# Reshaping an antibody against the hydroxylase Bind_0236

The starting design is an antibody Fv modelled against a strand and neighbouring loop of its target, the Fe2OG dioxygenase domain of the PKHD-type hydroxylase Bind_0236 from Beijerinckia indica subsp. indica. Every structure and binding verdict here comes from computation, not experiment.

Target sequence: TIFPPLFNRYDVGMGFGTHVDTAVRRNLDGSLRIRTDVSATLFLAGPEDYDGGELTIEDTYGTHSVRLPAGDLIIYPADSLHFVSPVTRGSRIASFFWIQS

Starting design: VH: EVKLQQSGAELARPGTSVKLSCKASGYTFTTHTIQWIKQRPGQGLEWIGAVVAYNGKARFSQKFKGKATLTADKSSSTAYMQLSSLSSEDSAVYFCARNHFTITGGNLKLEVYWGQGTSVTVSA VL: DIVMTQSQKFMSTSIGDRVSITCKASQNNSNYFAWYQQKPGQSPKLLIYSATTRYTGVPDRFIGSESGTDFTLTISNMQSEDLADYFCQQAYGKTVAFGAGTKLELK

Computed backbone of the complex, before any changes:
Amino acid sequence: TIFPPLFNRYDVGMGFGTHVDTAVRRNLDGSLRIRTDVSATLFLAGPEDYDGGELTIEDTYGTHSVRLPAGDLIIYPADSLHFVSPVTRGSRIASFFWIQS
Amino acid sequence: EVKLQQSGAELARPGTSVKLSCKASGYTFTTHTIQWIKQRPGQGLEWIGAVVAYNGKARFSQKFKGKATLTADKSSSTAYMQLSSLSSEDSAVYFCARNHFTITGGNLKLEVYWGQGTSVTVSA
Amino acid sequence: DIVMTQSQKFMSTSIGDRVSITCKASQNNSNYFAWYQQKPGQSPKLLIYSATTRYTGVPDRFIGSESGTDFTLTISNMQSEDLADYFCQQAYGKTVAFGAGTKLELK
Repeated sequence: TIFPPLFNRYDVGMGFGTHVDTAVRRNLDGSLRIRTDVSATLFLAGPEDYDGGELTIEDTYGTHSVRLPAGDLIIYPADSLHFVSPVTRGSRIASFFWIQS
Repeated sequence: EVKLQQSGAELARPGTSVKLSCKASGYTFTTHTIQWIKQRPGQGLEWIGAVVAYNGKARFSQKFKGKATLTADKSSSTAYMQLSSLSSEDSAVYFCARNHFTITGGNLKLEVYWGQGTSVTVSA
Repeated sequence: DIVMTQSQKFMSTSIGDRVSITCKASQNNSNYFAWYQQKPGQSPKLLIYSATTRYTGVPDRFIGSESGTDFTLTISNMQSEDLADYFCQQAYGKTVAFGAGTKLELK
């Protein structure tokens, strides 16, 4: 099951602070609870279009900072610590969503 | 230039505690983890655990749960490890380390940095 | 936790030889498998990560390979500066483990 995707544009100075995604989410009216197992980010701007704005994901071995080509998707555990660093040039455009297994 | 500067040698008695430090510079401390590794004289390397600098969340190998406590101070960019209930088996050099992958477009780059190590000697 | 076994504690070799150091892992996670070199009084230095990828600045003579849970570091033209201790490392799940190490010595 895929939770409806969200779209974000981050301009210079904008980012998304460190968090883990919620393990249980509700739809807008609170009537349904869905367990989110996997977070996904679809990159819509290319790495040449911005600086900063790296998606950083913690895992056992260390940290990974990624800026993938437009059209690429990265999938990671929803319970991983992750964040998007502030954009320092250009605009970061991406879609993110959750997948229940 | 990324640098991990560890605190000086420690001499301690059995049953006491010691707190070691690892001061980071040359990068954004809060976006990374710090790992800790033990090496007894003439022995191999043992992974102790890791702490996430942003929020202080720590993970430990099973052997070191209850022995080691890992913390991070964001204001000083310093990670700490406290060893409790010291015994002769805790005499070792202790390293901190930082691993980080950067993936930009199709390019993958790994950066690994180790501190110089801190010697702990436990003697009666 | 992961168990990493380096069965040879010592290996004797000569300058110019081809030397292979082995590490058997209890789990296969080659994406997070690494080889480290350590000389006396120094911090470990990363040689190989992701089982086969050389770290920046590591000479071509260092070659990592794998077969199932068996991992091998090969030095194809051993140099005097390669006399050191070698450790395998793997991360699996929420933990990291090192092998006990293999020391290369001159014959």

Antibody residues carry HC for heavy chain or LC for light chain and are numbered sequentially along each; unmarked residues are the target's.

The third HC binding loop pairs backbone to backbone with Thr63, Ser65 and Arg67. Both chains gather around Tyr61, while HC Arg59 forms a salt bridge with Glu58. Each variant is compared with its parent, the best design so far.

## Methionine at LC 32, valine at LC 93

What comes of methionine in place of LC Tyr32 and valine in place of LC Gly93? The tyrosine hydrogen-bonds to Asp59 and touches Tyr61 and His64; the glycine backbone bonds to Thr60.

Predicted affinity falls, and no reliable pose emerges. Methionine cannot replace the tyrosine's hydroxyl, and valine may strain the backbone, so either could be responsible.

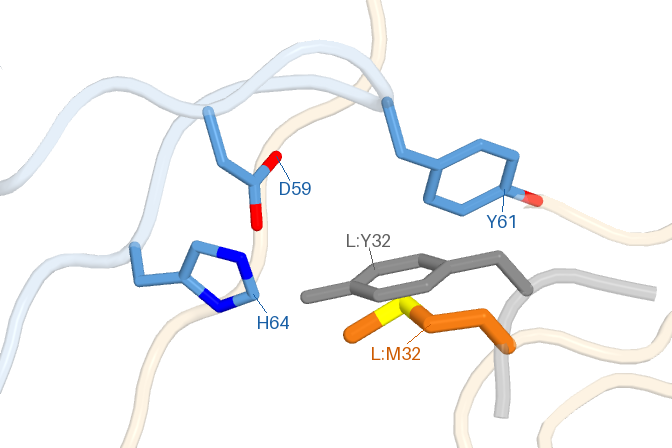
Methionine (orange) in place of LC Tyr32 (gray), with target residues Asp59, Tyr61 and His64 in blue. The close-ups each come from a single predicted structure, whose polar contacts are dashed; the text follows the consensus of the predictions, so the two can differ.

## Tyrosines at HC 100 and HC 105

HC His100 hydrogen-bonds to Thr63 and Ser65, and HC Gly105 pairs with the Arg67 backbone. What does tyrosine in place of each do?

This variant is predicted to bind more weakly. Its placement is uncertain, but the bulky rings may crowd the closely paired strands.

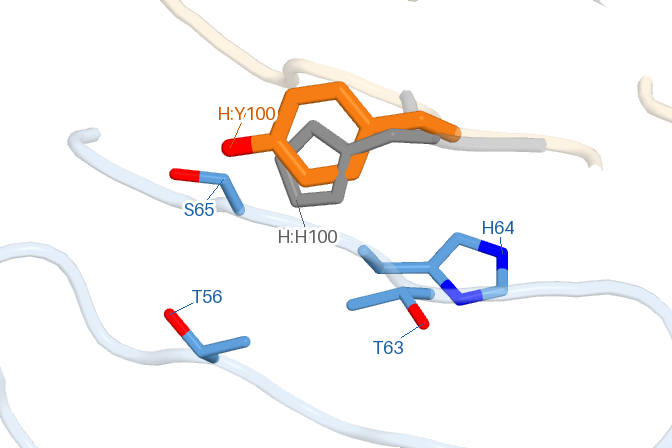
Tyrosine in place of HC His100, with Thr56, Thr63, His64 and Ser65.

## Proline at HC 31

How does the design fare with proline in place of HC Thr31, which rests against Phe83?

The replacement is predicted to be harmless, and the parent stays. Proline leaves Phe83, and other losses include the Glu58 salt bridge. New hydrogen bonds from HC Thr33 to Glu58 and the Asp59 backbone may compensate.

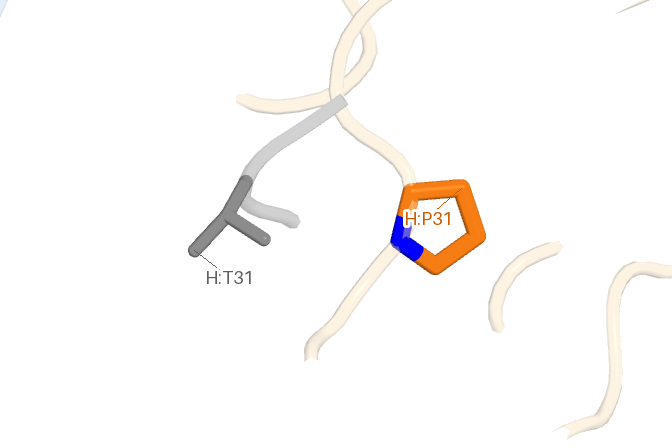
Proline in place of HC Thr31, with the old binder laid onto the new pose.

## Tyrosine at HC 101, serine at HC 104

What about tyrosine in place of HC Phe101 and serine in place of HC Thr104? The phenylalanine lies against Tyr61 and His64 and shares backbone bonds with Thr63 and Ser65; the threonine grazes Pro47 and Arg67.

The pair is predicted to destabilize the complex. Without a dependable pose, one can only suggest that the ring's added hydroxyl is costly to bury.

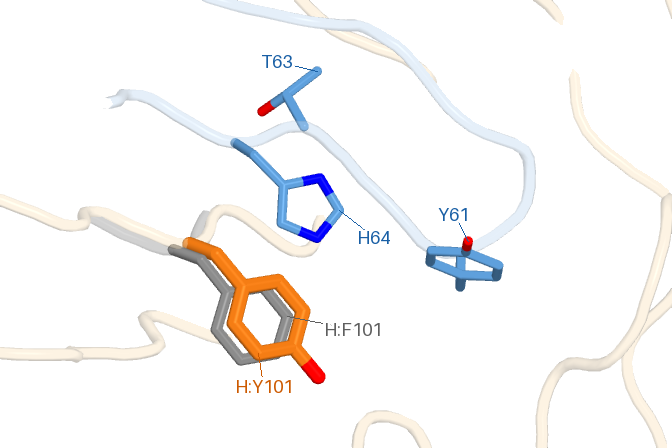
Tyrosine in place of HC Phe101, with Tyr61, Thr63 and His64.

## Glutamate at HC 100, alanine at HC 105

What follows from glutamate in place of HC His100, the partner of Thr63 and Ser65, and alanine in place of HC Gly105, the backbone partner of Arg67?

Modelled affinity falls, with no settled binding position. Glutamate may fail to reproduce histidine's hydrogen bonding, or the loop may need glycine's flexibility.

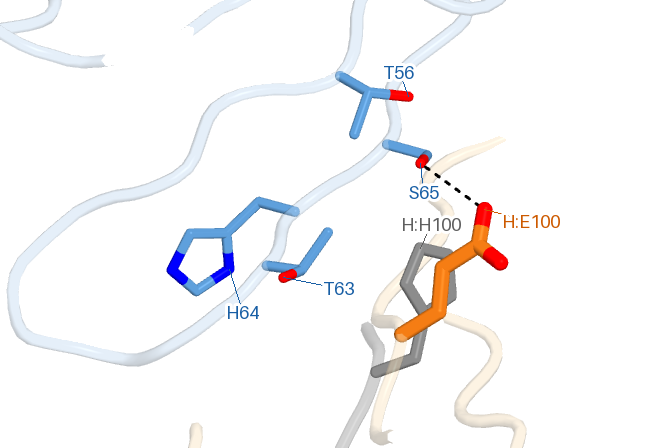
Glutamate in place of HC His100, with Thr56, Thr63, His64 and Ser65.

## Glutamine at HC 31

HC Thr31 touches Phe83. What happens with glutamine in its place?

The variant is predicted to bind more tightly and becomes the parent. Glutamine keeps the Phe83 contact, and LC Gln89 now presses against Tyr61. The longer side chain may meet the Phe83 ring more comfortably, though the contacts explain little.

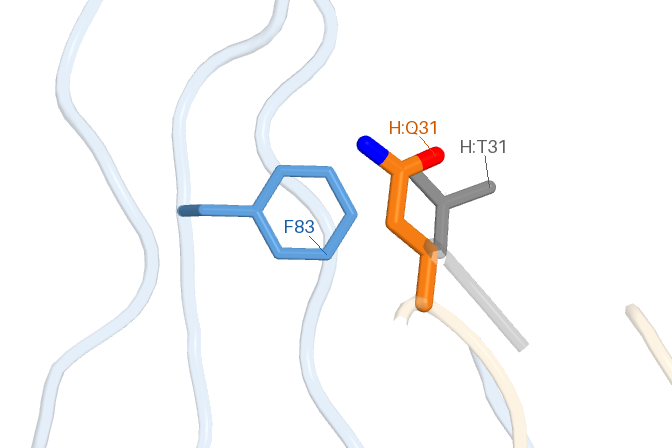
Glutamine in place of HC Thr31, with Phe83.

## Leucine at HC 99, tryptophan at LC 32

What is the effect of leucine in place of HC Asn99 and tryptophan in place of LC Tyr32? Both old residues touch Tyr61. The asparagine bonds to the Tyr61 and Thr63 backbones, the tyrosine to Asp59 and His64.

Together they are predicted to be harmful. No trustworthy pose results, but trading hydrogen-bonding groups for greasier ones could leave polar target atoms unsatisfied.

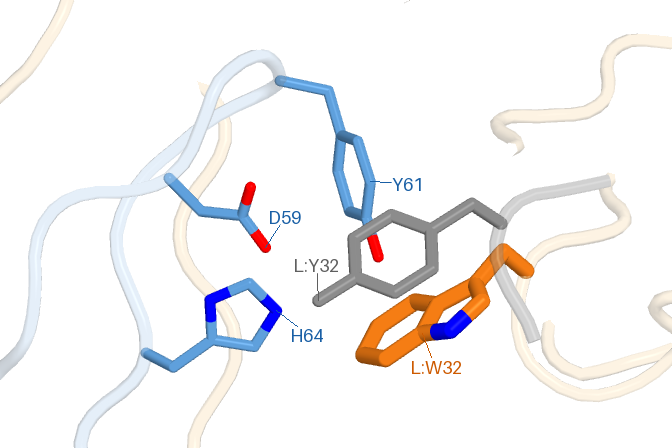
Tryptophan in place of LC Tyr32, with Asp59, Tyr61 and His64.

## Lysine at HC 100, serine at HC 112

How does the complex respond to lysine in place of HC His100 and serine in place of HC Val112? The histidine bonds to Thr63 and Ser65 and touches His64; the valine has no lasting target contact.

Predicted affinity falls sharply, and the pose is unresolved. Flexible lysine probably substitutes poorly for a compact ring, although losing the valine could also unsettle the loop.

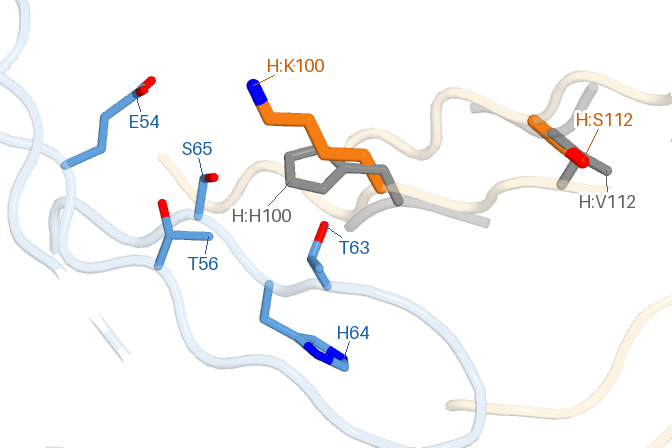
Lysine in place of HC His100 and serine in place of HC Val112, with Glu54, Thr56 and Thr63 through Ser65.

## Asparagine at HC 33, proline at HC 52

What do asparagine in place of HC Thr33 and proline in place of HC Val52 bring? The threonine skims Glu58, Gly62 and Thr63; the valine sits against Glu58 and Leu81.

This variant is predicted to bind far more tightly, and both replacements carry forward. Asparagine hydrogen-bonds to Glu58 and the Asp59 backbone and nestles against Gly62, while proline keeps valine's contacts. Elsewhere, contacts grow at Leu81 and Thr60 and thin at Tyr61. The short amide appears well suited to this polar patch, though proline may contribute by stiffening its loop.

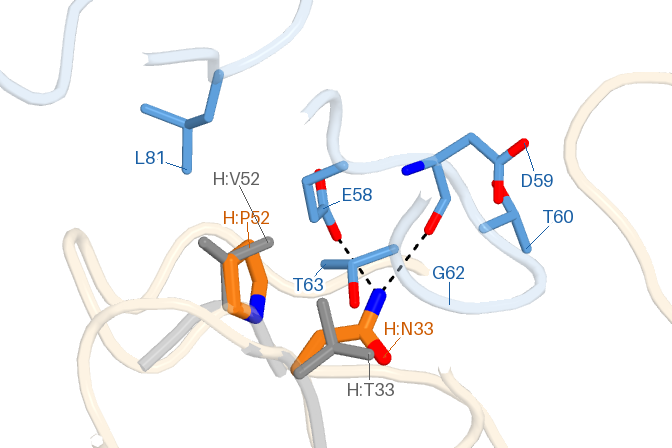
Asparagine in place of HC Thr33 and proline in place of HC Val52, with Glu58, Asp59, Gly62 and Leu81.

## Tyrosine at HC 50, arginine at LC 32

What happens with tyrosine in place of HC Ala50 and arginine in place of LC Tyr32? The alanine brushes Thr60; the old tyrosine bonds to Asp59 and His64 and leans on Tyr61.

The pair is predicted to destabilize the complex greatly. The new tyrosine bonds to Glu58 and arginine forms a salt bridge with Asp59, but HC Arg59 and HC Pro52 lose their hold on Glu58. The added ring may displace better partners.

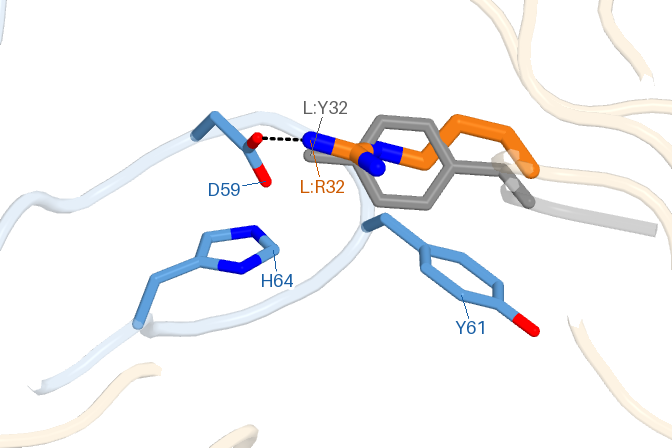
Arginine in place of LC Tyr32, with Asp59, Tyr61 and His64.

## Methionine at HC 110, lysine at LC 32

What about methionine in place of HC Leu110, which lacks a consistent target contact, and lysine in place of LC Tyr32, which meets Asp59, Tyr61 and His64?

Predicted affinity rises, making this the parent. Lysine forms a salt bridge with Asp59 and lies along Tyr61, which methionine just reaches; HC Arg59 lets go of Thr60. Charge pairing is a plausible reason, but neither replacement is tested alone.

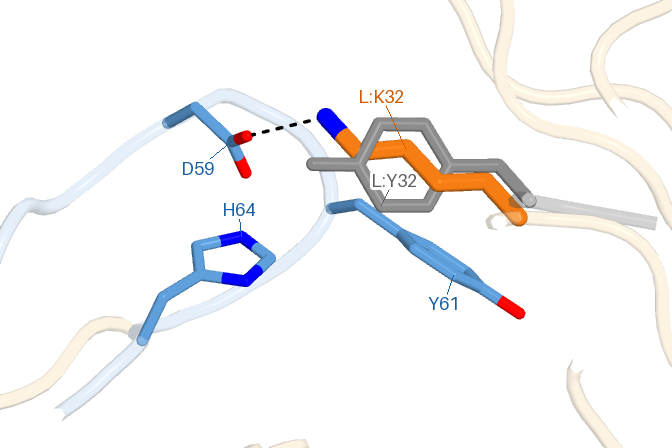
Lysine in place of LC Tyr32, with Asp59, Tyr61 and His64.

## Glutamines at HC 33 and HC 100

HC Asn33 bonds to Glu58 and Asp59, and HC His100 to Thr63 and Ser65. How does glutamine in place of each fare?

The variant is predicted to bind much more weakly. HC Gln33 bonds to the Asp59 and Gly62 backbones but misses Glu58, which also loses its salt bridge. HC Gln100 keeps only Ser65. Shape and reach seem to matter as well as polarity.

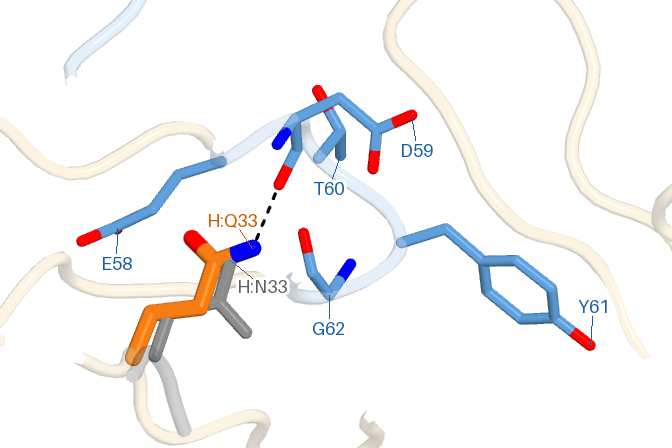
Glutamine in place of HC Asn33, with Glu58 through Gly62.

## Leucine at HC 33, tyrosine at LC 32

What results from leucine in place of HC Asn33, which bonds to Glu58 and Asp59, and tyrosine in place of LC Lys32, the charged partner of Asp59?

The combination is predicted to be harmful. Leucine touches Glu58 and Gly62 without hydrogen bonding. Tyrosine regains its bonds to Asp59 and His64, but the salt bridges to Glu58 and Asp59 disappear. These polar losses probably outweigh the packing gained.

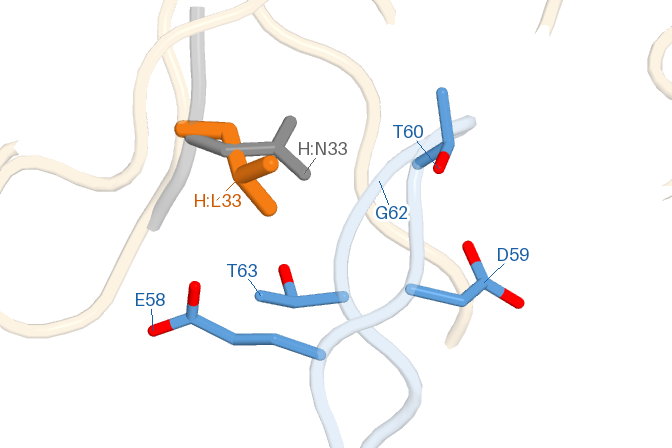
Leucine in place of HC Asn33, with Glu58, Asp59, Thr60, Gly62 and Thr63.

## Phenylalanine at HC 33, aspartate at LC 94

What do phenylalanine in place of HC Asn33 and aspartate in place of LC Lys94 change? The asparagine engages Glu58, Asp59 and Gly62; the lysine grazes Thr60.

Computed affinity falls steeply. The ring spreads across Glu58 through Thr63 but makes none of asparagine's hydrogen bonds, so broader contact appears a poor trade. Aspartate still only grazes Thr60, though its charge may be unwelcome near this acidic patch.

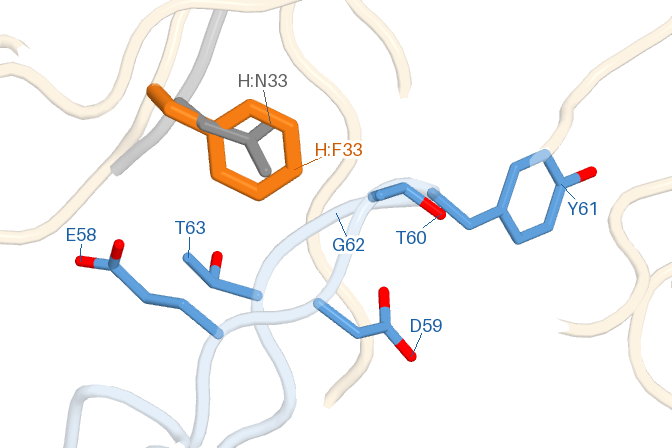
Phenylalanine in place of HC Asn33, with Glu58 through Thr63.

## Alanine at HC 33, glycine at HC 101

What comes of alanine in place of HC Asn33, bonded to Glu58 and Asp59, and glycine in place of HC Phe101, whose ring meets Tyr61 and His64?

This is predicted to be very harmful, and no convincing pose remains. Removing both the amide and the ring likely strips away hydrogen bonds and packing together.

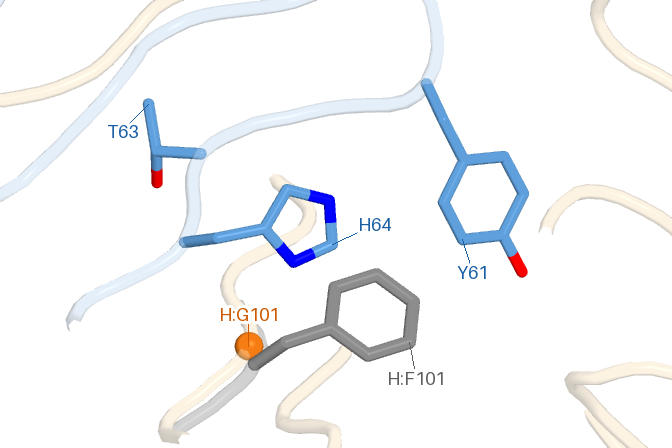
Glycine in place of HC Phe101, with Tyr61, Thr63 and His64.

## Leucine at HC 103

HC Ile103 pairs with the Ser65 and Arg67 backbones and touches Val66 and Leu68. What does leucine in its place do?

Predicted affinity is about unchanged, so the parent stays. Leucine loses Val66 but retains Leu68 and the backbone bonds, suggesting that exact branching matters little here.

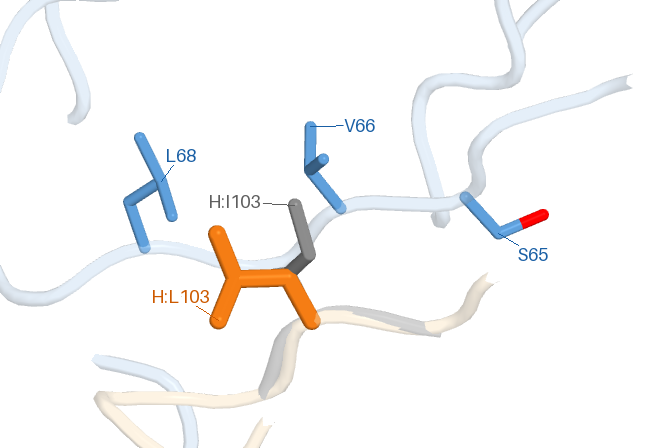
Leucine in place of HC Ile103, with Ser65, Val66 and Leu68.

## Asparagine at HC 35, tyrosine at LC 91

What follows from asparagine in place of HC Gln35, which bonds to the Thr60 and Tyr61 backbones, and tyrosine in place of LC Ala91, which touches Tyr61?

The variant is predicted to bind more weakly. Both new residues touch Tyr61, and hydrogen bonds form elsewhere to Asp59 and Thr60, but glutamine's bonds vanish and LC Lys32 loses Asp59 and Tyr61. Asparagine may be too short, and tyrosine may push the lysine aside.

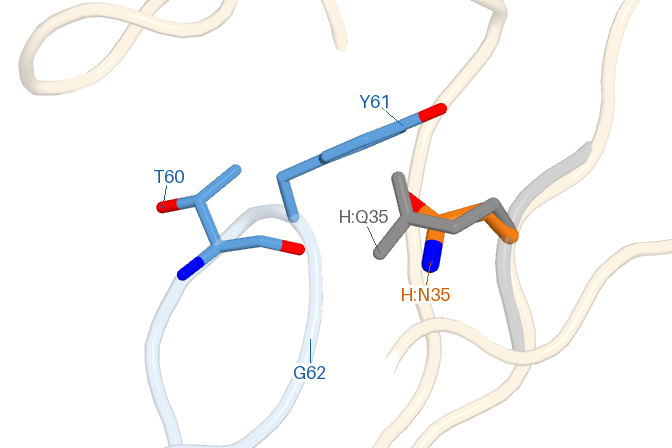
Asparagine in place of HC Gln35, with Thr60, Tyr61 and Gly62.

## What does this target want from a binder?

The best design carries HC Gln31, HC Asn33, HC Pro52, HC Met110 and LC Lys32, and is predicted to bind far more tightly than the start.

Final design: VH: EVKLQQSGAELARPGTSVKLSCKASGYTFTQHNIQWIKQRPGQGLEWIGAVPAYNGKARFSQKFKGKATLTADKSSSTAYMQLSSLSSEDSAVYFCARNHFTITGGNLKMEVYWGQGTSVTVSA VL: DIVMTQSQKFMSTSIGDRVSITCKASQNNSNKFAWYQQKPGQSPKLLIYSATTRYTGVPDRFIGSESGTDFTLTISNMQSEDLADYFCQQAYGKTVAFGAGTKLELK

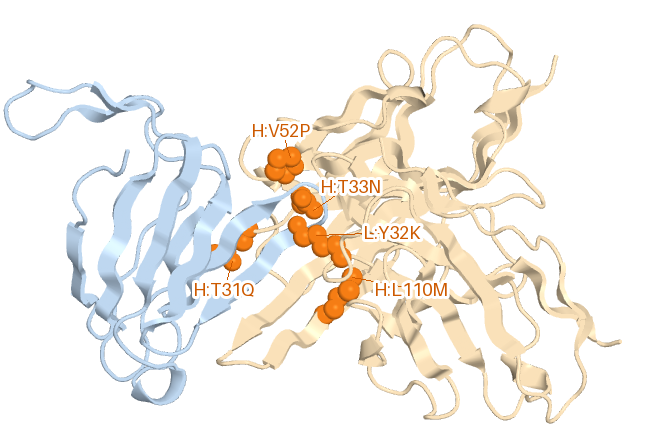
The whole final complex, with the target pale blue, the binder pale orange and side chains that differ from the start as orange spheres.

The predictions favor backbone pairing with Thr63, Ser65 and Arg67, supported by histidine at HC 100, phenylalanine at HC 101, isoleucine or leucine at HC 103 and glycine at HC 105. Around Tyr61 they favor keeping HC Gln35, HC Asn99 and a small LC Ala91, and against Phe83, glutamine at HC 31.

At acidic Glu58 and Asp59, they favor a short amide at HC 33 alongside proline at HC 52, with positive charges from HC Arg59 and LC Lys32.

They disfavor longer or nonpolar side chains at HC 33, replacement of HC His100, and large rings at HC 50 or LC 91. Most of these preferences come from paired replacements, so each position's share remains an inference.